# Side-chain changes in a minibinder against a Fis family transcriptional regulator

The target, a Fis family transcriptional regulator from Burkholderiaceae (possibly a single domain of it): MDQASVREQSLAYHLALATCRNGHGNGHLCNELMRAIYVAWFLQQAGYGNEPVEKFKTTEHAIEDALARAHESNEWLLAGDAMPAFEGLLALHDSQLAVAPLHKIIEAERRLKHFLAGTASSPIPETDRGDF

The starting minibinder, 93 residues long: MNAFEKVLAEAVKEVSEKYGTEGVEIEPSLYKAFAALVFAALAYYEMFKKQGPVPEDELKRWAKTLFRHAESIGLSPDQAAVIIKDVLEEVNQ

Here is the predicted structure of the unmutated complex.
Amino acid sequence: MDQASVREQSLAYHLALATCRNGHGNGHLCNELMRAIYVAWFLQQAGYGNEPVEKFKTTEHAIEDALARAHESNEWLLAGDAMPAFEGLLALHDSQLAVAPLHKIIEAERRLKHFLAGTASSPIPETDRGDF
Amino acid sequence: MNAFEKVLAEAVKEVSEKYGTEGVEIEPSLYKAFAALVFAALAYYEMFKKQGPVPEDELKRWAKTLFRHAESIGLSPDQAAVIIKDVLEEVNQ
């Protein structure tokens, strides 16, 4: 994986969000957005960014809701009130690409691949508000 | 035109020569959706060009990514080319 491939993938994340925002989302694009929020999470854990965990959980729940709704109604709807959180996390990822060394980005992608191969439902911890 | 707009214009020319674009009709909601994607890609380029020149071969891959997204929402290459051309004319007025 090289820098050109990383930037091409990040462009695909932005296009996925824009497509979903305009009501033309699908399961593939929702999966793209899921990968984006998780890569941004792993890069933040590596020291790149400081967005609140709730923002990541908001976007994750919106994707889960869209998938559940598509199962029942065959509509791929990303909640409009989650759009600012998605926009914030893609902006975080843009800043991560600007400052993180390429090997850190590759490590985050490897962590995503490892997570997807496992059995855990989410790499993101529950928020403090939800602890008890 | 910036470097990404030049690459997009060349891709539009190639598609227009292959398929033609006269009389192409586009559903209004799809037109609006894909025009937004073209604007998003142009904004993405403006952000990353601040880090230095983006190689032309990379910009060509970005253009191909745009056409792939057009296909994913149901646009043909000639329909996508019409919309890209319209956006390029709009931003260069």

The site is mostly helical. It includes the target's stretch from Gln3 to Asn22, a loop carrying His24 and Asn26, and further helical residues at Leu29, Asp94, Leu97 and Ala98. The binder covers this mix of charged and nonpolar groups with its helices 2 and 3.

Every structure and effect here is computed, and none is measured. Each mutant changes one binder residue and is compared with the reference, meaning the best design up to that point.

## Lysine in place of Met47

Met47, on helix 2, lies against the target's Asp94. With lysine there, the mutant ranks better and becomes the reference. Lys47 keeps the contact and adds a salt bridge to Asp94. The likely advantage is that lysine offers a similarly long, flexible chain with a charge that complements the carboxylate.

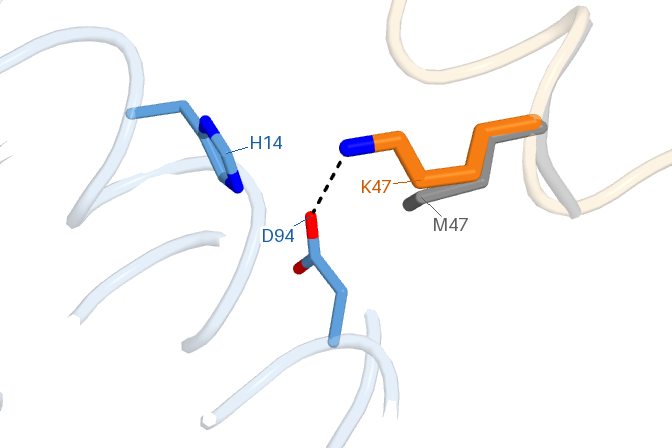
Lysine in place of Met47 near target His14 and Asp94, with the old side chain gray, the new one orange and target residues blue. Dashes in these pictures mark polar contacts in a single prediction; a bond that most other predictions lack is treated as absent in the text.

## Glycine in place of Ser72

Ser72, on helix 3, only grazes the target's Asn26. The predicted effect of glycine is positive, and it is carried forward along with Lys47. Gly72 has equally little contact with Asn26, so the contacts do not explain the gain.

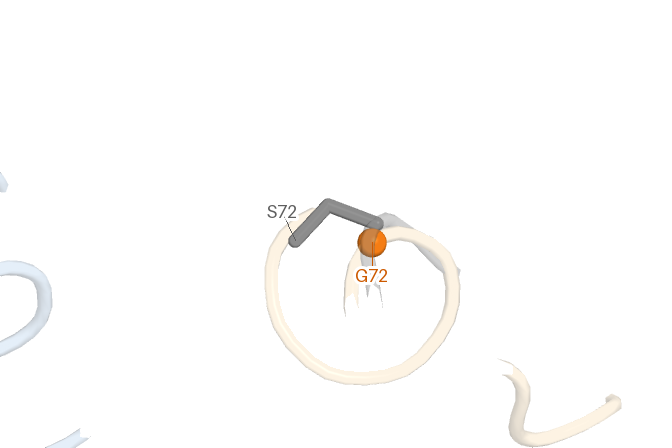
Glycine in place of Ser72, with no target residue near enough to draw.

## Lysine in place of Leu66

Leu66, on helix 3, makes a hydrophobic contact with the target's Leu15. The lysine mutant ranks far worse, so leucine stays. No reliable binding arrangement emerges for this mutant. A plausible cause is the cost of pulling a charged group out of water and setting it against a nonpolar surface.

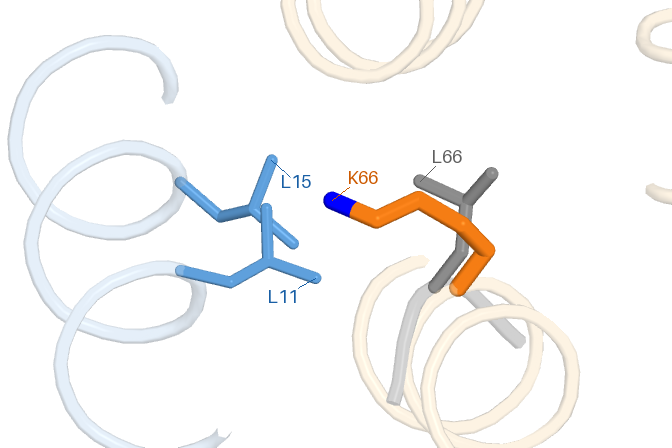
Lysine in place of Leu66, overlaid on the earlier design's pose, with target Leu11 and Leu15.

## Glutamine in place of Arg61

Arg61, on helix 3, rests on the target's Ala4 and forms a salt bridge with its Glu8. Predicted affinity decreases sharply with glutamine, and the mutation is dropped.

Gln61 hardly reaches Glu8. Binder Thr65 picks up target Ala12, but binder Lys47, Phe48 and Trp62 lose packing against target Asp94, Leu97 and Glu8, respectively. A shorter, neutral side chain cannot supply the ion pair, which may also help seat the rest of the interface.

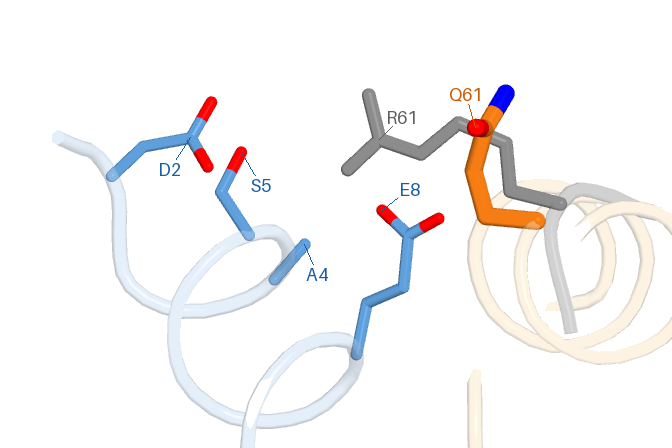
Glutamine in place of Arg61, with target Asp2, Ala4, Ser5 and Glu8.

## Isoleucine in place of Tyr44

Tyr44, on helix 2, lies across the target's Ser10, Leu11 and His14, and hydrogen bonds to Ser10 and the backbone of target Arg7. Isoleucine makes a poorer predicted binder and is not kept.

Ile44 still meets Leu11 and His14 but has no hydroxyl for hydrogen bonding. Binder Phe48 gains contact with Ser10, and binder Val54 and Trp62 with Arg7, while packing against target Asp94 and Leu97 is lost. Hydrophobic contact alone apparently cannot replace tyrosine's reach and polar tip.

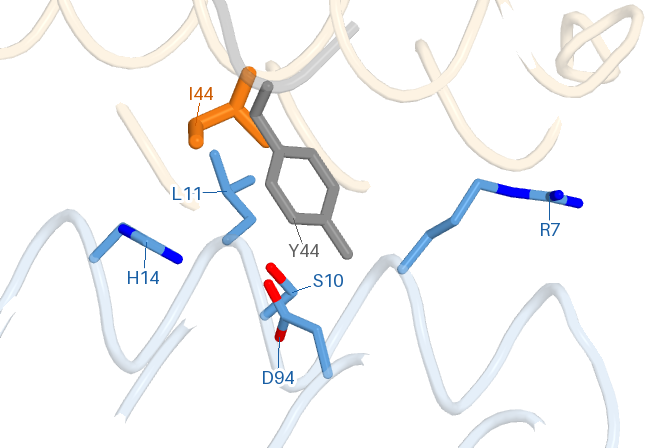
Isoleucine in place of Tyr44, with target Arg7, Ser10, Leu11, His14 and Asp94.

## Arginine in place of Ala36

Ala36, on helix 2, is just within reach of the target's Asn22. The arginine mutant ranks about the same, so the reference stands. Arg36 hydrogen bonds to Asn22, as does the backbone of binder Ala33. These bonds may only repay the cost of displacing water and restraining a long side chain.

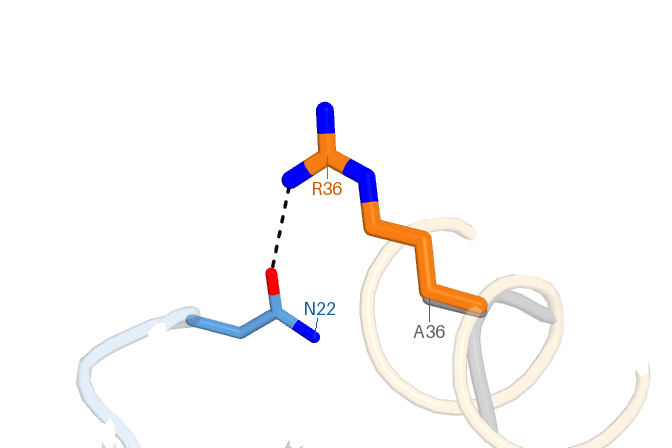
Arginine in place of Ala36, beside target Asn22.

## Isoleucine in place of His69

His69, on helix 3, sits against the target's Ala12 and Leu15. Isoleucine has a strongly negative predicted effect, and histidine is retained.

Ile69 touches only Leu15. Binder Thr65 takes up the contact with Ala12, while binder Phe48 loses target Asp94 and Leu97. The flat, polar ring probably fits here in a way that a branched aliphatic chain cannot, even though the partners are nonpolar.

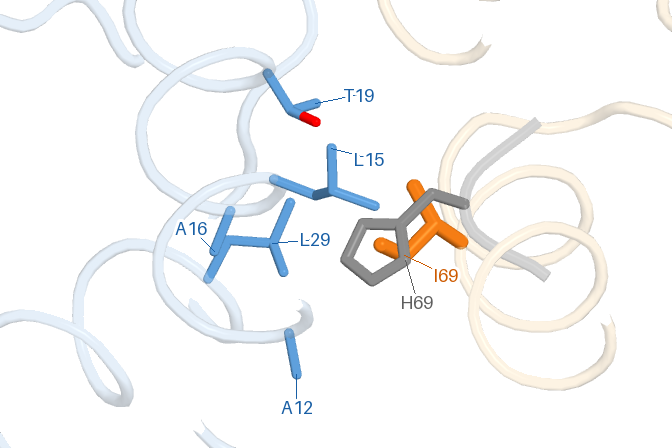
Isoleucine in place of His69, with target Ala12, Leu15, Ala16, Thr19 and Leu29.

## Tyrosine in place of Val54

Val54, in a binder loop, brushes the target's Arg7. Predicted affinity is essentially unchanged with tyrosine, which is not adopted. Tyr54 and binder Trp62 now lie against Arg7, but binder Phe48, Arg61 and Trp62 give up packing with target Arg7, Ala4 and Glu8, respectively. The larger ring seems to redistribute contacts without a net benefit.

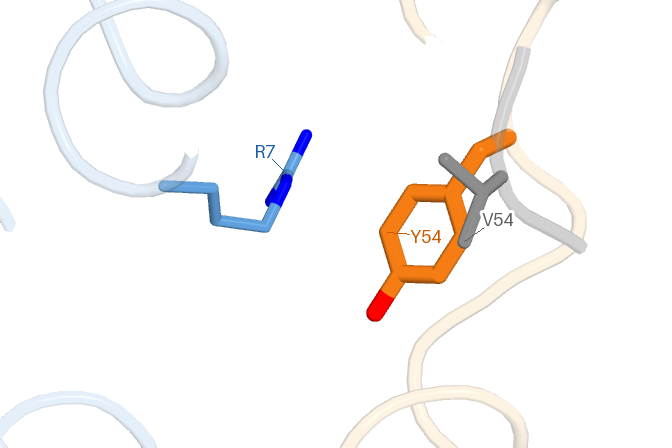
Tyrosine in place of Val54, beside target Arg7.

## Lysine in place of Thr65

Thr65, on helix 3, hydrogen bonds to the target's Glu8 and touches its Leu11. Lysine yields a much poorer predicted binder and is discarded.

Lys65 lies along target Leu11 and Ala12, with neither the hydrogen bond nor a salt bridge to Glu8. Binder Phe48, Arg61 and Trp62 also lose some packing. Lysine is probably too long to meet the carboxylate from this position, so the opposite charge nearby is of little use.

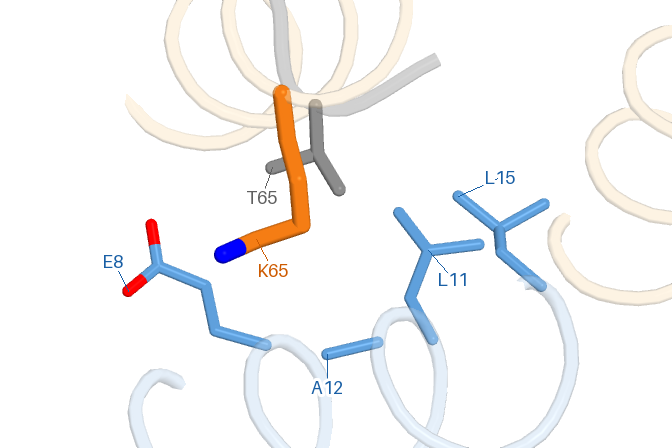
Lysine in place of Thr65, with target Glu8, Leu11, Ala12 and Leu15.

## Threonine in place of Ser29

Ser29, on helix 2, makes only glancing contact with the target's His24. The predicted effect of threonine is neutral, and serine stays. The contact remains marginal, which suggests that the extra methyl group finds little to cover.

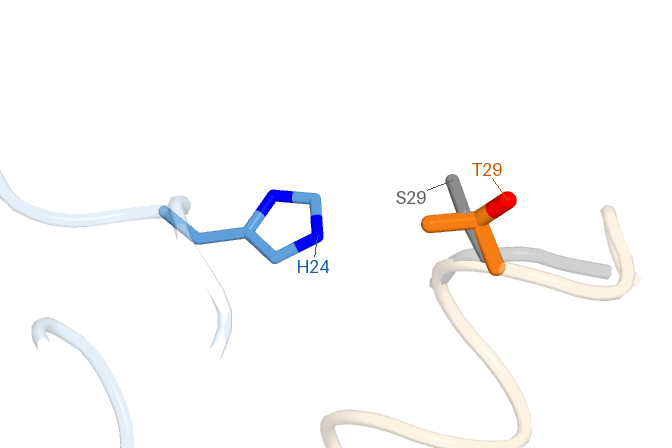
Threonine in place of Ser29, beside target His24.

## Lysine in place of Glu58

Glu58, on helix 3, touches the target's Ala4 and forms a salt bridge with its Arg7. With lysine the design ranks far worse, leaving the reference as it is. The mutant cannot be placed on the target with any certainty. Reversing the charge removes the ion pair and presumably introduces repulsion from Arg7.

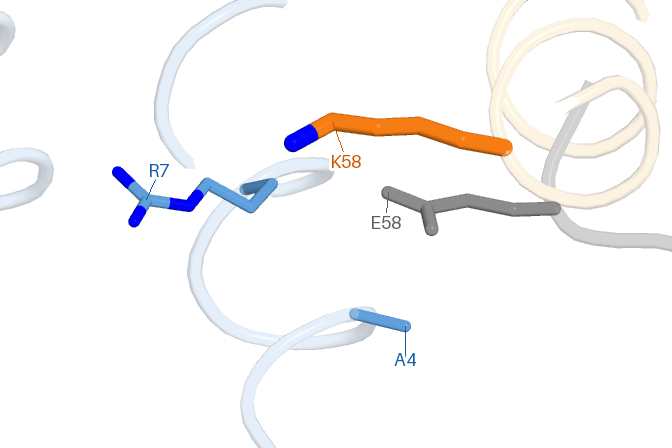
Lysine in place of Glu58, with target Ala4 and Arg7.

## Tyrosine in place of Phe48

Phe48, on helix 2, nestles among the target's Arg7, Asp94 and Leu97. Tyrosine causes a large decrease in predicted affinity and is rejected. Tyr48 keeps only the contact with Arg7. The added hydroxyl may lack room or a suitable partner, pushing the ring away from Asp94 and Leu97.

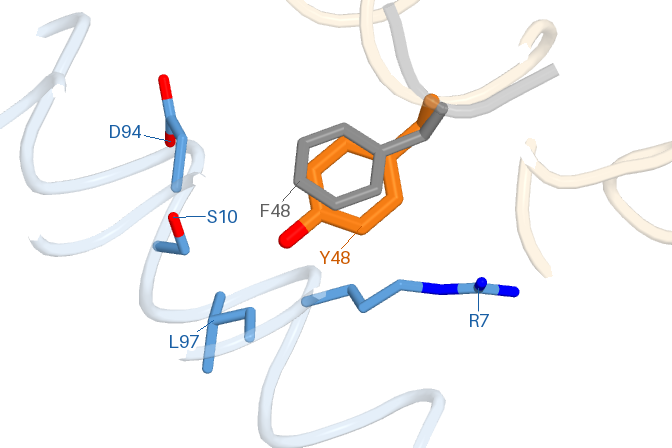
Tyrosine in place of Phe48, with target Arg7, Ser10, Asp94 and Leu97.

## Threonine in place of Arg61

In the reference, Arg61 still contacts the target's Ala4 and pairs with its Glu8. The predicted effect of threonine is strongly negative, so arginine remains. Thr61 touches Glu8 without a salt bridge, and binder Trp62 loses its contact with that glutamate. Together with the glutamine mutant, this suggests that the position depends on charge and reach.

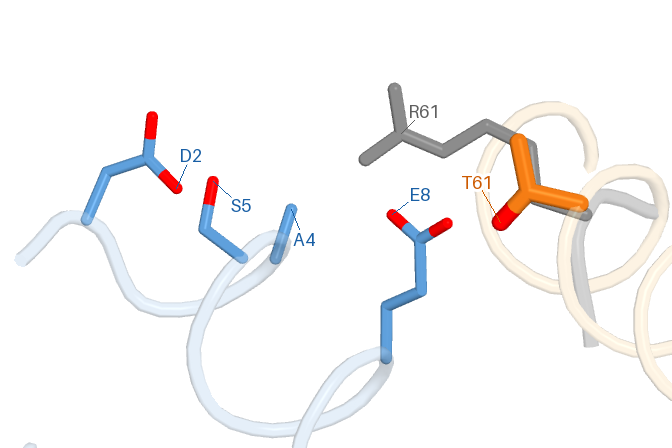
Threonine in place of Arg61, with target Asp2, Ala4, Ser5 and Glu8.

## Alanine in place of Leu37

Leu37, on helix 2, leans on the target's Leu15 and Ala18. Predicted affinity increases with alanine, which joins Lys47 and Gly72 in the new reference.

Ala37 retains only the Leu15 contact, but hydrogen bonds appear elsewhere. Binder Ser29 bonds to target His24, including through a backbone group, and binder His69 bonds to target Thr19. Removing bulk likely lets this end of the binder settle into a position where those polar groups can meet.

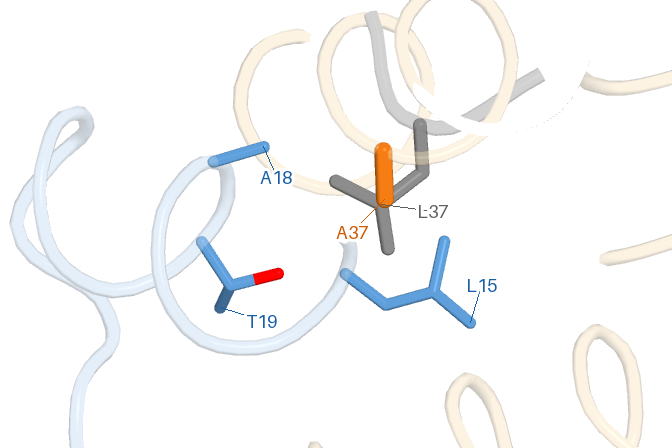
Alanine in place of Leu37, with target Leu15, Ala18 and Thr19.

## Arginine in place of Glu58

Glu58 continues to touch the target's Ala4 and pair with its Arg7. The arginine mutant ranks worse and is set aside.

Arg58 keeps the Ala4 contact and forms a salt bridge with target Glu8 instead. Binder Tyr44 loses its hydrogen bond to the Arg7 backbone, binder Phe48 leaves Arg7, and binder Lys47 loses packing against target Asp94. Both positive residues tried here forfeit the pairing with Arg7. Finding another partner may soften the penalty for arginine, although it and lysine are judged against different references.

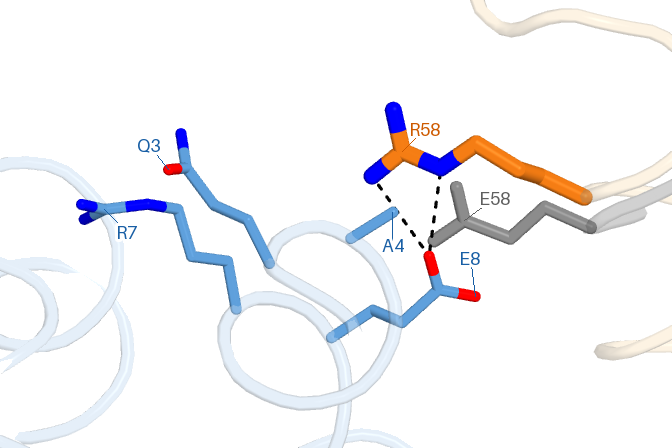
Arginine in place of Glu58, with target Gln3, Ala4, Arg7 and Glu8.

## Valine in place of Ile73

Ile73, on helix 3, rests against the target's Thr19. Valine gives a comparable predicted binder, and isoleucine is kept. Val73 only skims target Thr19, His24, Asn26 and Leu29, so close packing from this position seems to contribute little.

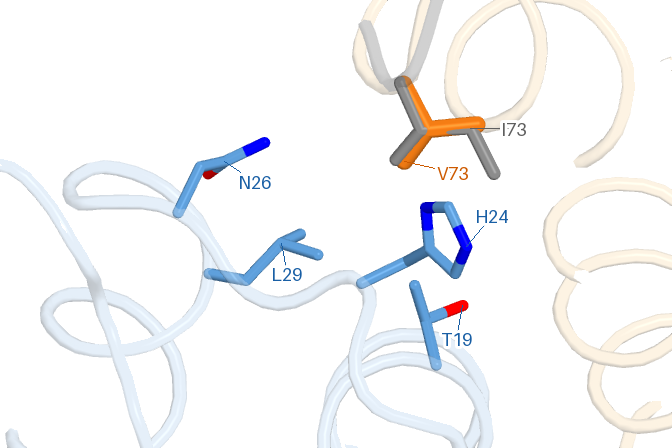
Valine in place of Ile73, with target Thr19, His24, Asn26 and Leu29.

## Leucine in place of Trp62

Trp62, on helix 3, covers the target's Glu8 and Leu11. The leucine mutant ranks roughly level with the reference and does not replace it.

Leu62 reaches the same partners. Binder Arg61 gains a salt bridge to target Asp2, while binder Ala37 loses target Leu15, and binder Lys47 and Phe48 lose packing against target Asp94. A smaller hydrophobic residue appears adequate, perhaps because these gains and losses offset each other.

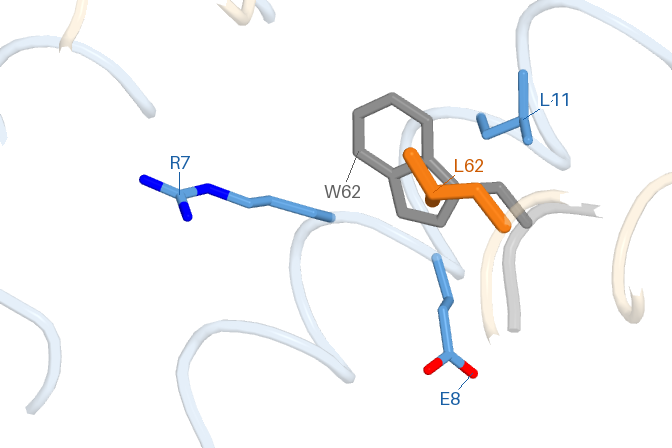
Leucine in place of Trp62, with target Arg7, Glu8 and Leu11.

## Histidine in place of Gln51

Gln51, on helix 2, contacts the target's Ala98. Histidine leaves predicted affinity about where it is and is not carried forward. His51 meets the same alanine, whose methyl group probably has little preference between these side chains.

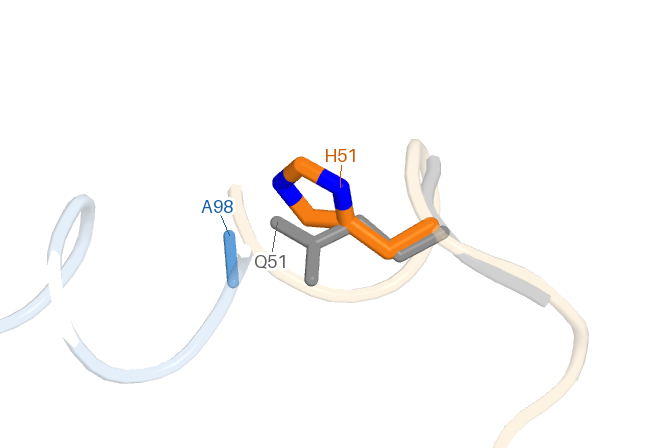
Histidine in place of Gln51, beside target Ala98.

## Glutamate in place of Pro53

Pro53 lies in a binder loop and has no lasting contact with the target. Glutamate has no appreciable predicted effect, so proline stays. Glu53 finds no steady partner either, which likely explains why the added charge matters so little.

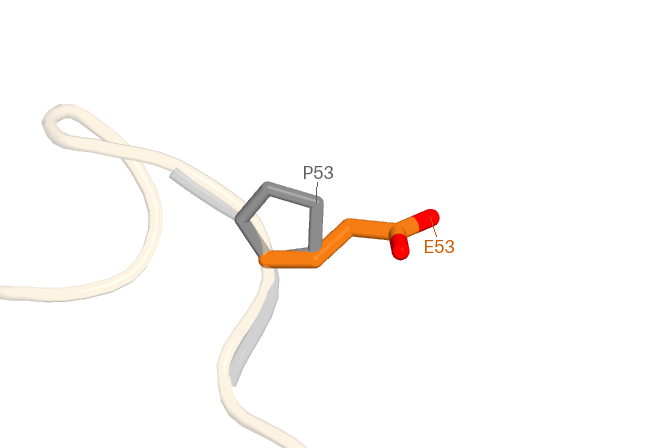
Glutamate in place of Pro53, with no target residue close enough to show.

## The resulting design

The best design overall has alanine in place of Leu37, lysine in place of Met47 and glycine in place of Ser72. It ranks far better than the start, and its interface is predicted with confidence. In this complex, Gly72 also makes a backbone hydrogen bond with the target's Asn26.

Its sequence: MNAFEKVLAEAVKEVSEKYGTEGVEIEPSLYKAFAAAVFAALAYYEKFKKQGPVPEDELKRWAKTLFRHAEGIGLSPDQAAVIIKDVLEEVNQ

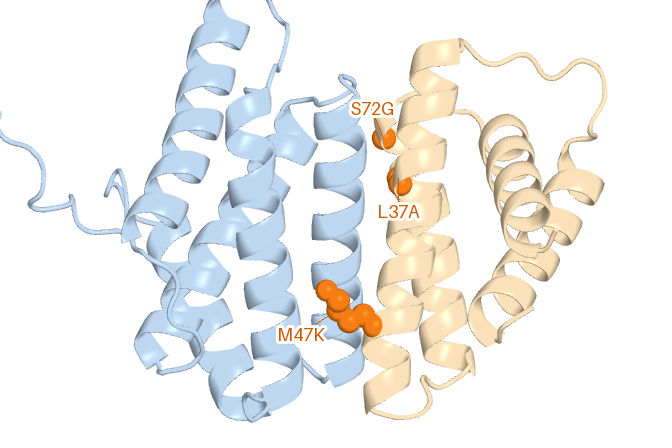
The whole final complex, with the target pale blue, the binder pale orange and the side chains that differ from the start as orange spheres.

## What this target wants from a binder

The predictions favor matched charges: binder Glu58 opposite target Arg7, binder Arg61 opposite target Glu8, and binder Lys47 opposite target Asp94.

Along the target's Leu11 and Leu15, they favor nonpolar contact combined with well-placed polar groups. On the binder, that means leucine at 66, tryptophan or leucine at 62, and Tyr44, Thr65 and His69, which both pack and hydrogen bond. Binder position 48 prefers phenylalanine's plain ring against target Arg7, Asp94 and Leu97.

Toward the target's His24 loop, small residues are favored at binder positions 37 and 72. Binder positions 29, 36, 51, 53, 54 and 73 each tolerate the substitution tried, without a predicted gain.

The binder changes that the predictions argue against are a positive charge at 58, shorter neutral residues at 61, lysine at 65 or 66, isoleucine at 44 or 69, and a hydroxyl on the ring at 48.